# Nanobody substitutions against a RelE/StbE toxin

The site posed a mixed chemical problem: aromatic and aliphatic side chains, which favor burial, lay among lysines and an aspartate, which need water or polar partners, on a surface of helix and strand. It belonged to a RelE/StbE-family mRNA interferase toxin from a Lactobacillaceae type II toxin-antitoxin system. All structures and binding outcomes here came from computation, not measurement.

Target sequence: MYNIKTTKLFDKRFANLGKYFLLSNDEIKEATEAIKYSIVELQQNGVLPDEYDDHVLEDEPWTGFNEYHVLDDLLVIYYRVDKKKNLRFTTITTHRELRKGNLD

Starting nanobody (VHH): QVQLQESGGGLVQAGGSLRLSCAASERDLDLYIAGWFRQAPGREREFLAQINLLLGSTYYAESVKDRTTISRDNAKNTVYLEMNNLNADDTGIYFCAADGRLNIDDPDDFKYWGQGTQVTVSS

The predicted pose of the binder on its target:
């Protein structure tokens, strides 16, 4: 099993998706379920199904972080430490916000 | 609205055990951390244990960790507290609490609280 830790920023955004991302109620429910499922899959298996398109970011300031999709433009950012067994969930974001390099 | 209901309190003998249950009113509520607390008359509320309902990780107050177990049954939307080797100092009102966040830094910062169940330990 893999150890999952989340940041305060991740937790705040996860609990308040509609506040941060201008999503419909159906999109909030879809994203919530996808994030729940993906975290449990990473805890148990350390990998996600292909539809999440989980991959390592190559551009600064996010070089080495993982990104995967839970909606078309809603992303989860995490990274691996301690021989890749510890996963640190950094934020939920959009492509536009990620390109700006800001997390707040 | 989230409502939490504790059950399983009552009178127990010293040296005995308790098993408390906490059920949420809604099965589809997005609650990801649950905890147990207790309060004796005239004392501040004391943290006992918490569990992450999504990930299964647990955390216990040092004073009780050797005799306490928190567990969950997600199918029943229920969280349990078991405590062994009870003594008079364990008498009090036991509360469950829950929150929609995946992490809580301050164990007293839960958003939702039950009304509590009385546990009385007799000598």
């Amino acid at each position: 099993m893999y150890n999952i830790k989340t940041t305060k920023l991740f937790d705040k955004r996860f609990a308040n998706l509609g506040k941060y991302f201008l999503l419909s109620n159906d999109e909030i429910k879809e994203a919530t379920e996808a994030i729940k499922y993906s975290i449990v899959e990473l805890q148990q298996n350390g990998v996600l199904p292909d539809e999440y398109d989980d991959h390592v970011l190559e551009d600064e300031p996010w070089t080495g972080f993982n990104e995967y999709h839970v909606l078309d433009d809603l992303l989860v950012i995490y990274y691996r430490v301690d021989k890749k067994k510890n996963l640190r969930f950094t934020t939920i974001t959009t492509h536009r916000e990620l390109r700006k390099g800001n997390l707040d | 609205q989230v409502q939490l209901q504790e059950s399983g309190g009552g009178l127990v003998q010293a040296g005995g055990s308790l098993r408390l249950s906490c059920a949420a009113s809604e099965r589809d509520l997005d609650l990801y951390i649950a905890g147990w607390f207790r309060q004796a008359p005239g004392r501040e509320r004391e943290f006992l244990a918490q569990i992450n309902l999504l990930l299964g990780s647990t955390y216990y107050a040092e004073s009780v960790k050797d005799r306490t177990t928190i567990s969950r049954d997600n199918a029943k939307n229920t969280v349990y507290l078991e405590m062994n080797n009870l003594n008079a100092d364990d008498t009090g009102i036991y509360f469950c609490a829950a929150d929609g966040r995946l992490n809580i830094d301050d164990p007293d910062d839960f958003k939702y609280w039950g009304q509590g169940t009385q546990v009385t330990v007799s000598s």

Numbering is sequential along each chain, not by an antibody scheme. Residues are the binder's unless identified as the target's.

At the start, Y32 in CDR1 lay against target F14 and K36. In CDR2, L54 covered target K36, I39 and V40, while L55 met target I4, I39 and Q43 and hydrogen-bonded to Q43 through the backbone. In CDR3, L102 rested on target F10 and F14, and D105 formed a salt bridge with target K8. Each candidate was made from the running best, initially this design, and compared with it.

## 1. D30L/G100S/L102T

Due to D30L/G100S/L102T, the predicted interaction was severely undermined. No reliable pose emerged. D30 and G100 had only grazed the target, whereas L102 had covered target F10 and F14. Smaller, more polar threonine plausibly suited those rings poorly, though its effect was not isolated.

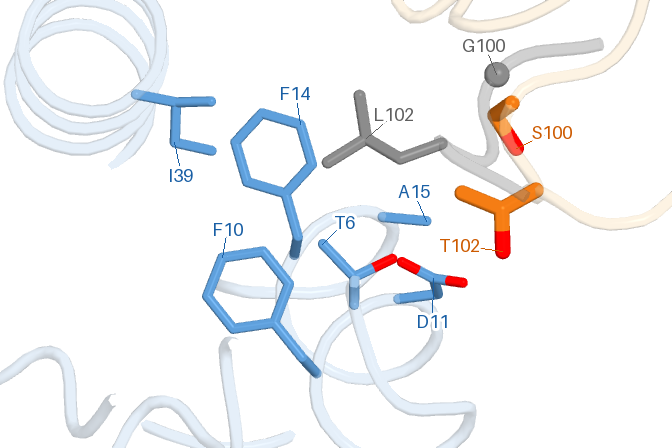
L102T and G100S overlaid on the earlier pose near target F10, F14 and A15, with old side chains gray, new ones orange and target residues blue. The close-ups each come from a single predicted structure, whose polar contacts are dashed; some don't hold up in repeat predictions, and the text doesn't count them.

## 2. L55Q/S57T/N103S

In silico, L55Q/S57T/N103S sharply lowered affinity for the target. The complex could not be modelled with confidence. S57 had made no lasting contact, and N103 had only brushed target T6 and D11, so suspicion fell on losing the fit of L55 against target I4 and I39.

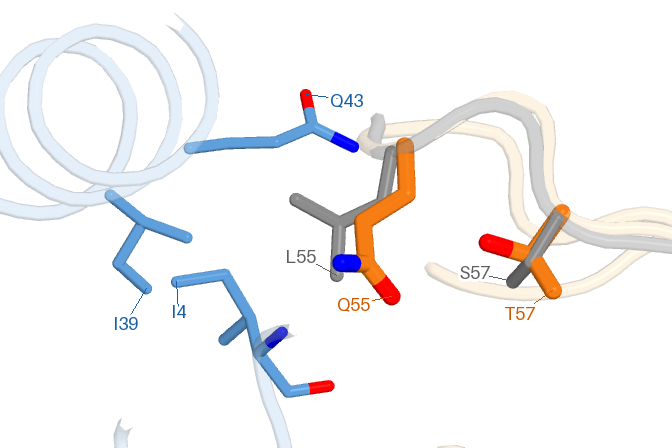
L55Q and S57T overlaid on the earlier pose near target I4, I39 and Q43.

## 3. D30G/L54F/D105E

Predicted affinity following D30G/L54F/D105E, with the running best as reference, decreased greatly. The pose was uncertain. Phenylalanine may have crowded the helix surface at target K36, I39 and V40, and the longer glutamate may have misplaced the charge that paired with target K8.

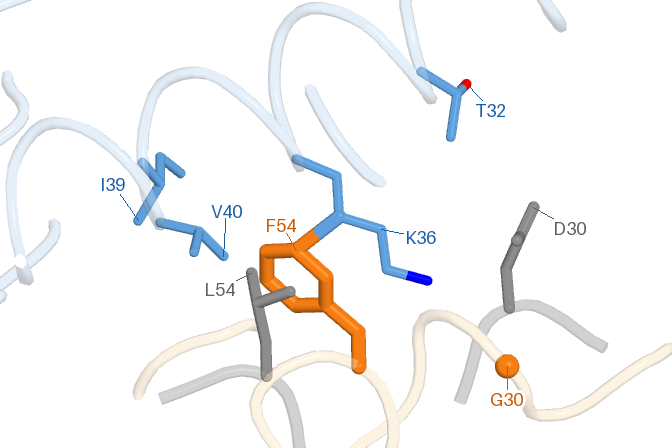
L54F and D30G with target T32, K36, I39 and V40.

## 4. D30F/G100P/N103W

D30F/G100P/N103W was expected to weaken the complex considerably. No dependable pose was found, and the faint original contacts offered little explanation. Added bulk at 30 and 103, or proline's constraint on the CDR3 backbone, could have been responsible.

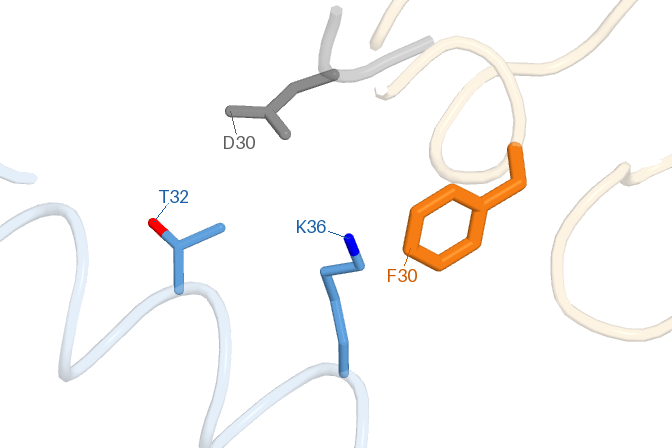
D30F overlaid on the earlier pose near target T32 and K36.

## 5. L29D/S57T/G100V

Predicted binding after L29D/S57T/G100V was stronger, and this candidate became the running best. Position 29 stayed clear of the target, T57 now brushed target Q43, and V100 grazed target A15 as glycine had. The unchanged D30 gained a salt bridge with target K36, so the benefit may have come indirectly, through loop positioning.

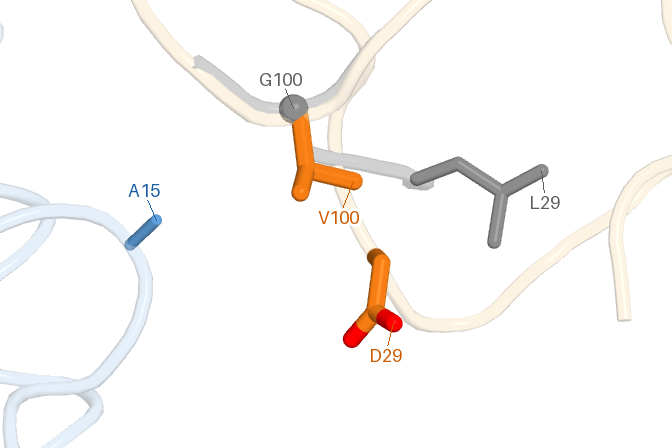
G100V and L29D with target A15.

## 6. D99S/R101F/K111N

Due to D99S/R101F/K111N, the predicted interaction was greatly reinforced, and all three substitutions were carried forward. R101 had only skimmed target D11 and A15, whereas F101 settled against target D11 and K12. The ring probably used the lysine's hydrocarbon stem, and removing positive charge near a lysine-rich helix may also have helped. Positions 99 and 111 made no lasting contact before or after, but could have contributed indirectly.

Nearby, L102 exchanged target F10 for T6 and gained a backbone hydrogen bond to target D11, while N103 reached target K5. D30 lost both its bridge to target K36 and an unfavorable closeness to target E33.

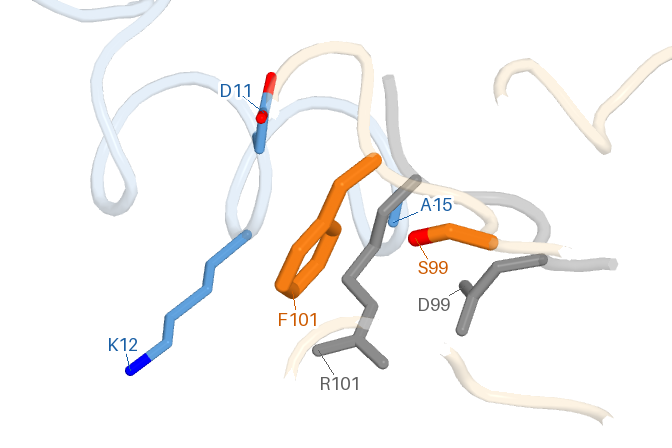
R101F and D99S with target D11, K12 and A15.

## 7. Y32W/L102R/D109Q

In silico, Y32W/L102R/D109Q lowered affinity steeply. No trustworthy pose resulted. Tryptophan enlarged the ring lying against target F14 and K36, arginine put charge where leucine had covered target F14, and glutamine removed the charge by which D109 paired with target K8 in the running best. Any of these could have mattered.

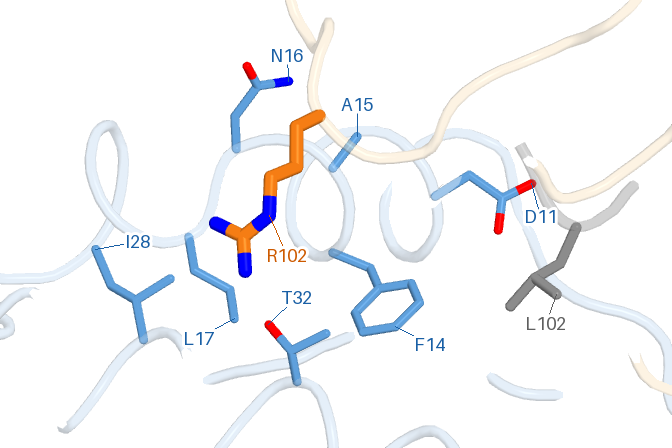
L102R overlaid on the earlier pose near target D11, F14 and A15.

## 8. D30S/L54I/D106F

Predicted affinity following D30S/L54I/D106F fell far below that of the running best. The binder could not be placed reliably. Only L54 had been in sustained contact, with target K36 and V40. Isoleucine is similarly hydrophobic but branches nearer the backbone, so shape may have mattered, although indirect effects of the other substitutions were possible.

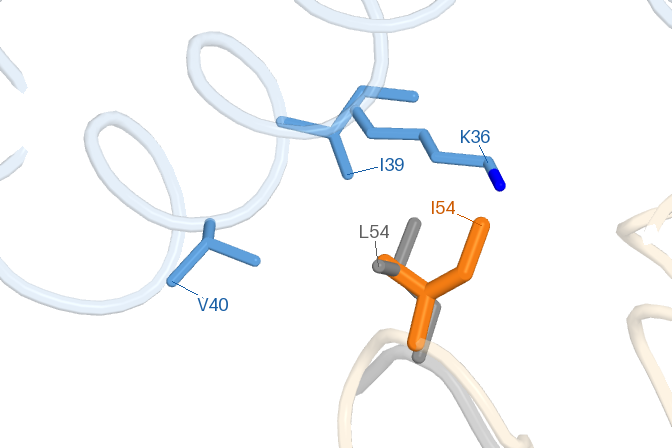
L54I with target K36, I39 and V40.

## 9. I33V/G56S/N103S

I33V/G56S/N103S was expected to strengthen the complex, and it became the running best. Positions 33 and 56 stayed off the target. N103 had leaned on target K5, whereas S103 nestled against target T6, hydrogen-bonding to both its side chain and backbone while keeping the backbone bond to target D11. D105 also gained a salt bridge with target K5.

A short hydroxyl side chain seemed well matched to this strand. N103S had also appeared in candidate 2, where L55Q or the different background may have masked any benefit.

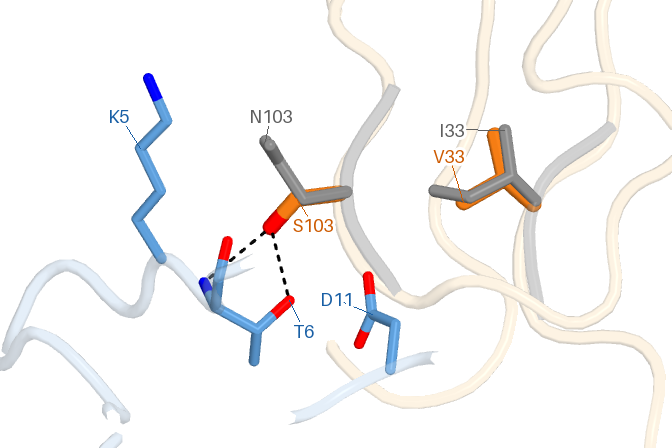
N103S and I33V with target K5, T6 and D11.

## 10. D29H/Y32R/S103T

Predicted binding after D29H/Y32R/S103T was much weaker. The pose shifted, and none of the new residues held a lasting contact. Position 32 lost target F14 and K36, and position 103 lost its hydrogen bonds to target T6 and D11. Arginine may have been repelled by the lysine, or threonine's extra methyl may have fitted poorly.

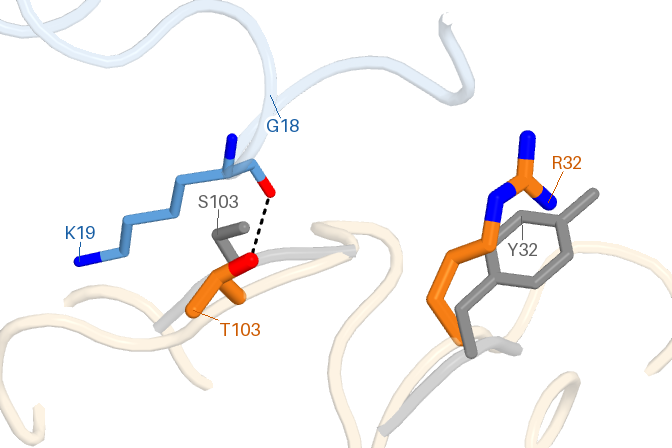
S103T and Y32R near target G18 and K19, with the old binder overlaid on the new pose.

## 11. L55V/L102F/S103E

Due to L55V/L102F/S103E, the predicted interaction was badly undermined. F102 actually extended leucine's contacts to target F10 and I39. However, the shorter V55 lost target I4 and V40, keeping only Q43. E103 still bonded to the backbone of target T6 but not to its side chain, and D105 lost its bridge to target K5. These losses apparently outweighed any gain from broader contact.

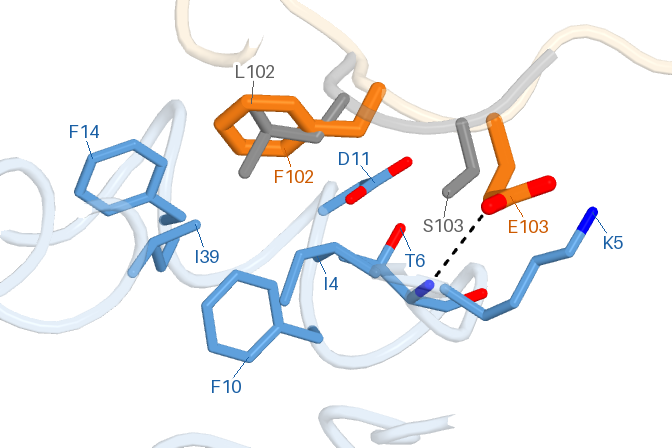
L102F and S103E with target K5, T6, F10, D11, F14 and I39.

## 12. Y32N/L54D/S103N

In silico, Y32N/L54D/S103N cut affinity drastically. The pose was unresolved. Small polar groups replaced the side chains covering target F14, K36 and V40, probably sacrificing nonpolar burial, and position 103 reverted from the serine that had bonded to target T6.

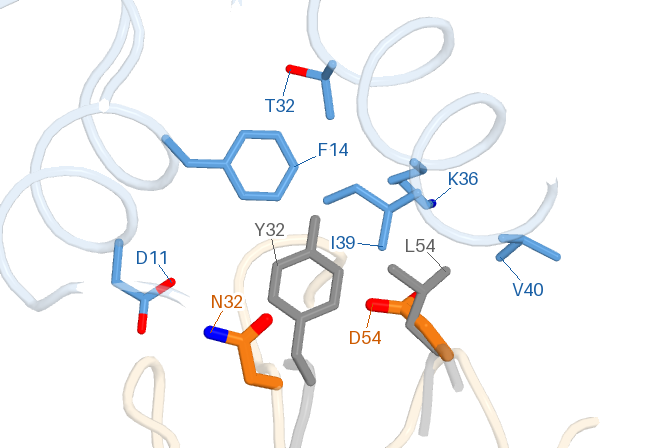
L54D and Y32N overlaid on the earlier pose near target F14, K36 and V40.

## 13. Y32G/L54I/F101Y

Predicted affinity following Y32G/L54I/F101Y dropped steeply relative to the running best. No credible pose was obtained. Glycine removed the ring over target F14 and K36, a likely cost. The reshaped side chain at 54 and the added hydroxyl near target D11 and K12 could not be judged separately.

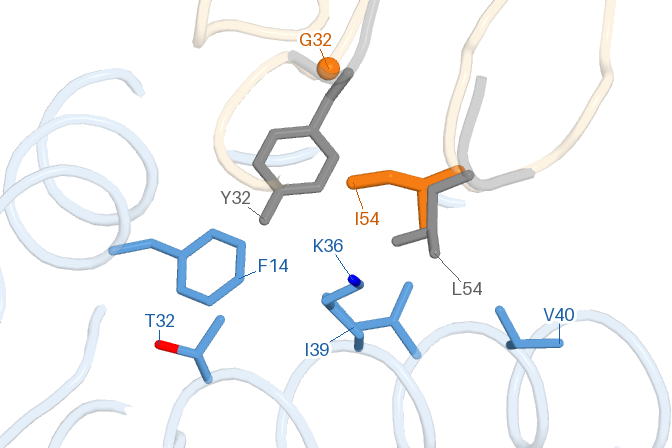
L54I and Y32G overlaid on the earlier pose near target F14, K36 and V40.

## 14. L55A/T57V/D109E

L55A/T57V/D109E was expected to weaken the complex greatly. The binder's placement was unreliable. Alanine probably could not span target I4, V40 and Q43 as leucine had. Valine removed a hydroxyl near target Q43, and glutamate lengthened the acid paired with target K8.

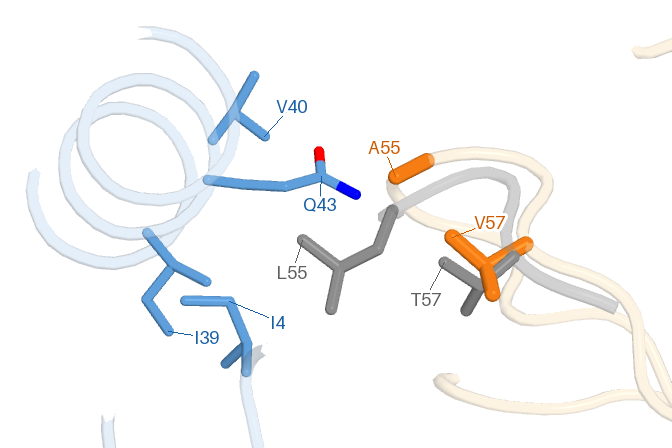
L55A and T57V overlaid on the earlier pose near target I4, V40 and Q43.

## 15. L54H/L55I/D109Q

Predicted binding after L54H/L55I/D109Q was far weaker. No pose could be trusted. Both CDR2 leucines were replaced, by a polar ring and a β-branched isomer, which plausibly spoiled the fit around target V40. Neutral glutamine also could not keep the salt bridge with target K8.

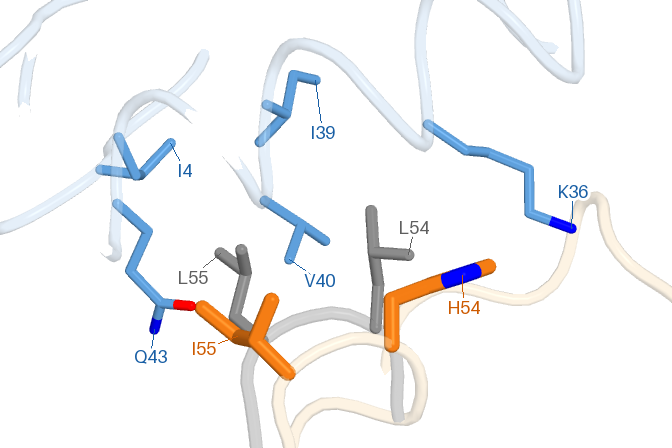
L55I and L54H overlaid on the earlier pose near target I4, K36, V40 and Q43.

## 16. L54W/L55I/F101Y

Due to L54W/L55I/F101Y, the predicted interaction was heavily undermined. The pose was again doubtful. Tryptophan may have been too large for the surface at target K36 and V40. As before, L55I and F101Y accompanied a change at 54, so their own effects remained unknown.

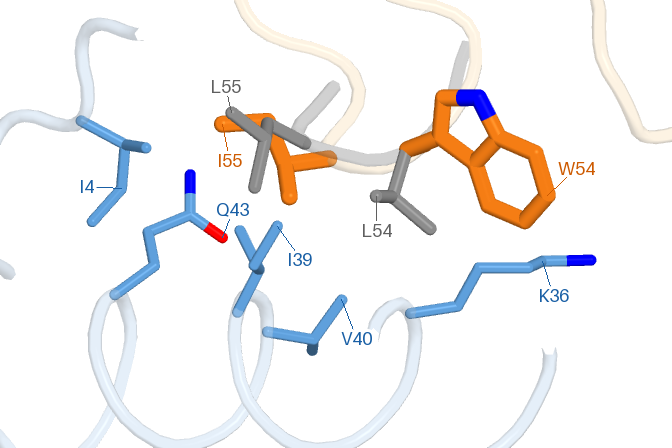
L54W and L55I overlaid on the earlier pose near target I4, K36, V40 and Q43.

## 17. D29Y/Y32F/F101E

In silico, D29Y/Y32F/F101E left affinity about the same, and the running best was retained. Position 29 stayed out of contact. F32 kept target F14 and K36, suggesting that tyrosine's hydroxyl was dispensable. E101 gave up target K12 and lay against the like-charged target D11, but gained a salt bridge with target K8. D30 now touched target K36, while V100 lost target A15. The gains and losses may have cancelled.

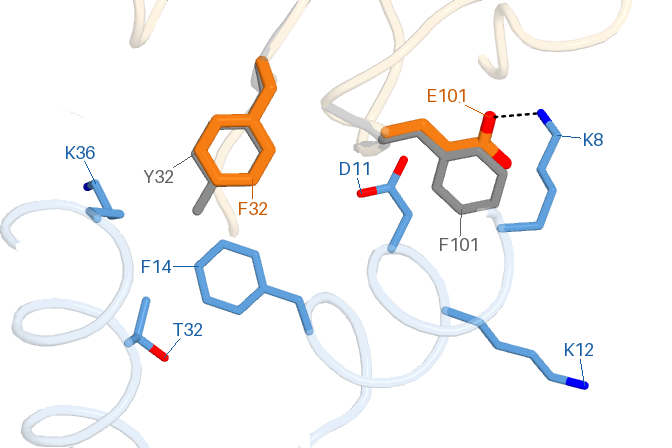
F101E and Y32F with target K8, D11, K12, F14 and K36.

## 18. L55S/I104P/D106S

Predicted affinity following L55S/I104P/D106S decreased against the running best. S55 and T57 hydrogen-bonded to target Q43, but the nonpolar contact with target I4 and V40 disappeared, as did the bridge from D105 to target K5. Positions 104 and 106 remained off the target. The polar bonds may have compensated in part, since the decline was milder than in other candidates replacing L55.

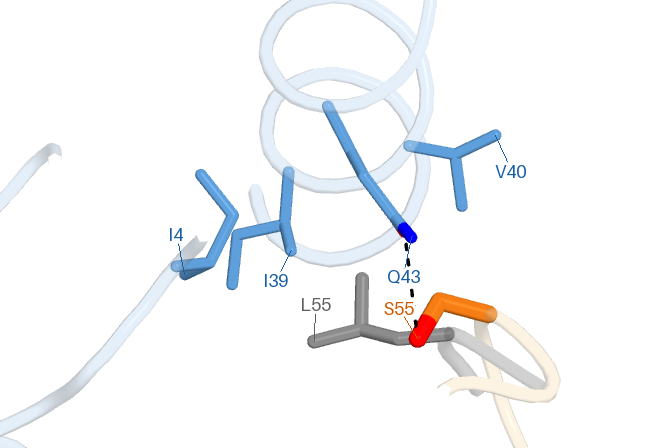
L55S with target I4, I39, V40 and Q43.

## 19. Y32K/L102F/S103D

Y32K/L102F/S103D was expected to weaken the complex severely. No convincing pose emerged. Lysine replaced a ring with positive charge beside target K36, and aspartate brought negative charge near target D11, so repulsion was plausible at both sites. The effect of enlarging L102 was again not isolated.

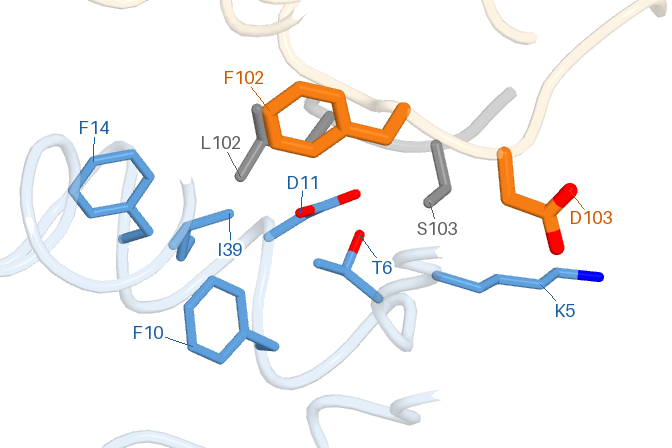
S103D and L102F overlaid on the earlier pose near target T6, D11 and F14.

## The resulting design

Candidate 9 was the best overall, with a confidently modelled interface and far stronger predicted binding than the start. It carried L29D/I33V/G56S/S57T/D99S/G100V/R101F/N103S/K111N.

Final sequence: QVQLQESGGGLVQAGGSLRLSCAASERDDDLYVAGWFRQAPGREREFLAQINLLLSTTYYAESVKDRTTISRDNAKNTVYLEMNNLNADDTGIYFCAASVFLSIDDPDDFNYWGQGTQVTVSS

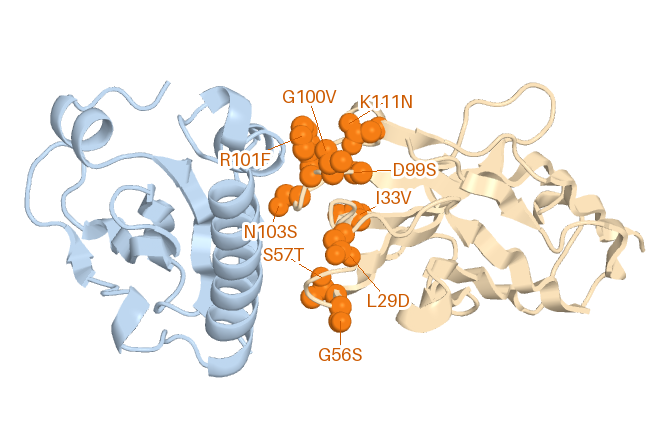
The whole final complex, with the target pale blue, the binder pale orange and side chains that differ from the start as orange spheres.

## What the predictions favored

The predictions favored closely fitted nonpolar side chains: tyrosine or phenylalanine at 32 against target F14 and K36, leucines at 54 and 55 across target K36, V40, I4 and Q43, and leucine at 102 against target T6 and F14. Valine at 100 met target A15. Phenylalanine at 101 suited target D11 and K12, although glutamate appeared tolerable.

On the polar side, they favored serine at 103, hydrogen-bonded to target T6 and D11, and aspartates at 105 and 109 paired with target K8, with D105 also reaching target K5.

They disfavored replacing L54, L55 or L102, even with other hydrophobic residues, as well as tryptophan or nonaromatic residues at 32, anything larger than serine at 103, and lengthened or neutralized acids facing target K8. Because substitutions always came in groups, these position-by-position preferences remained inferences.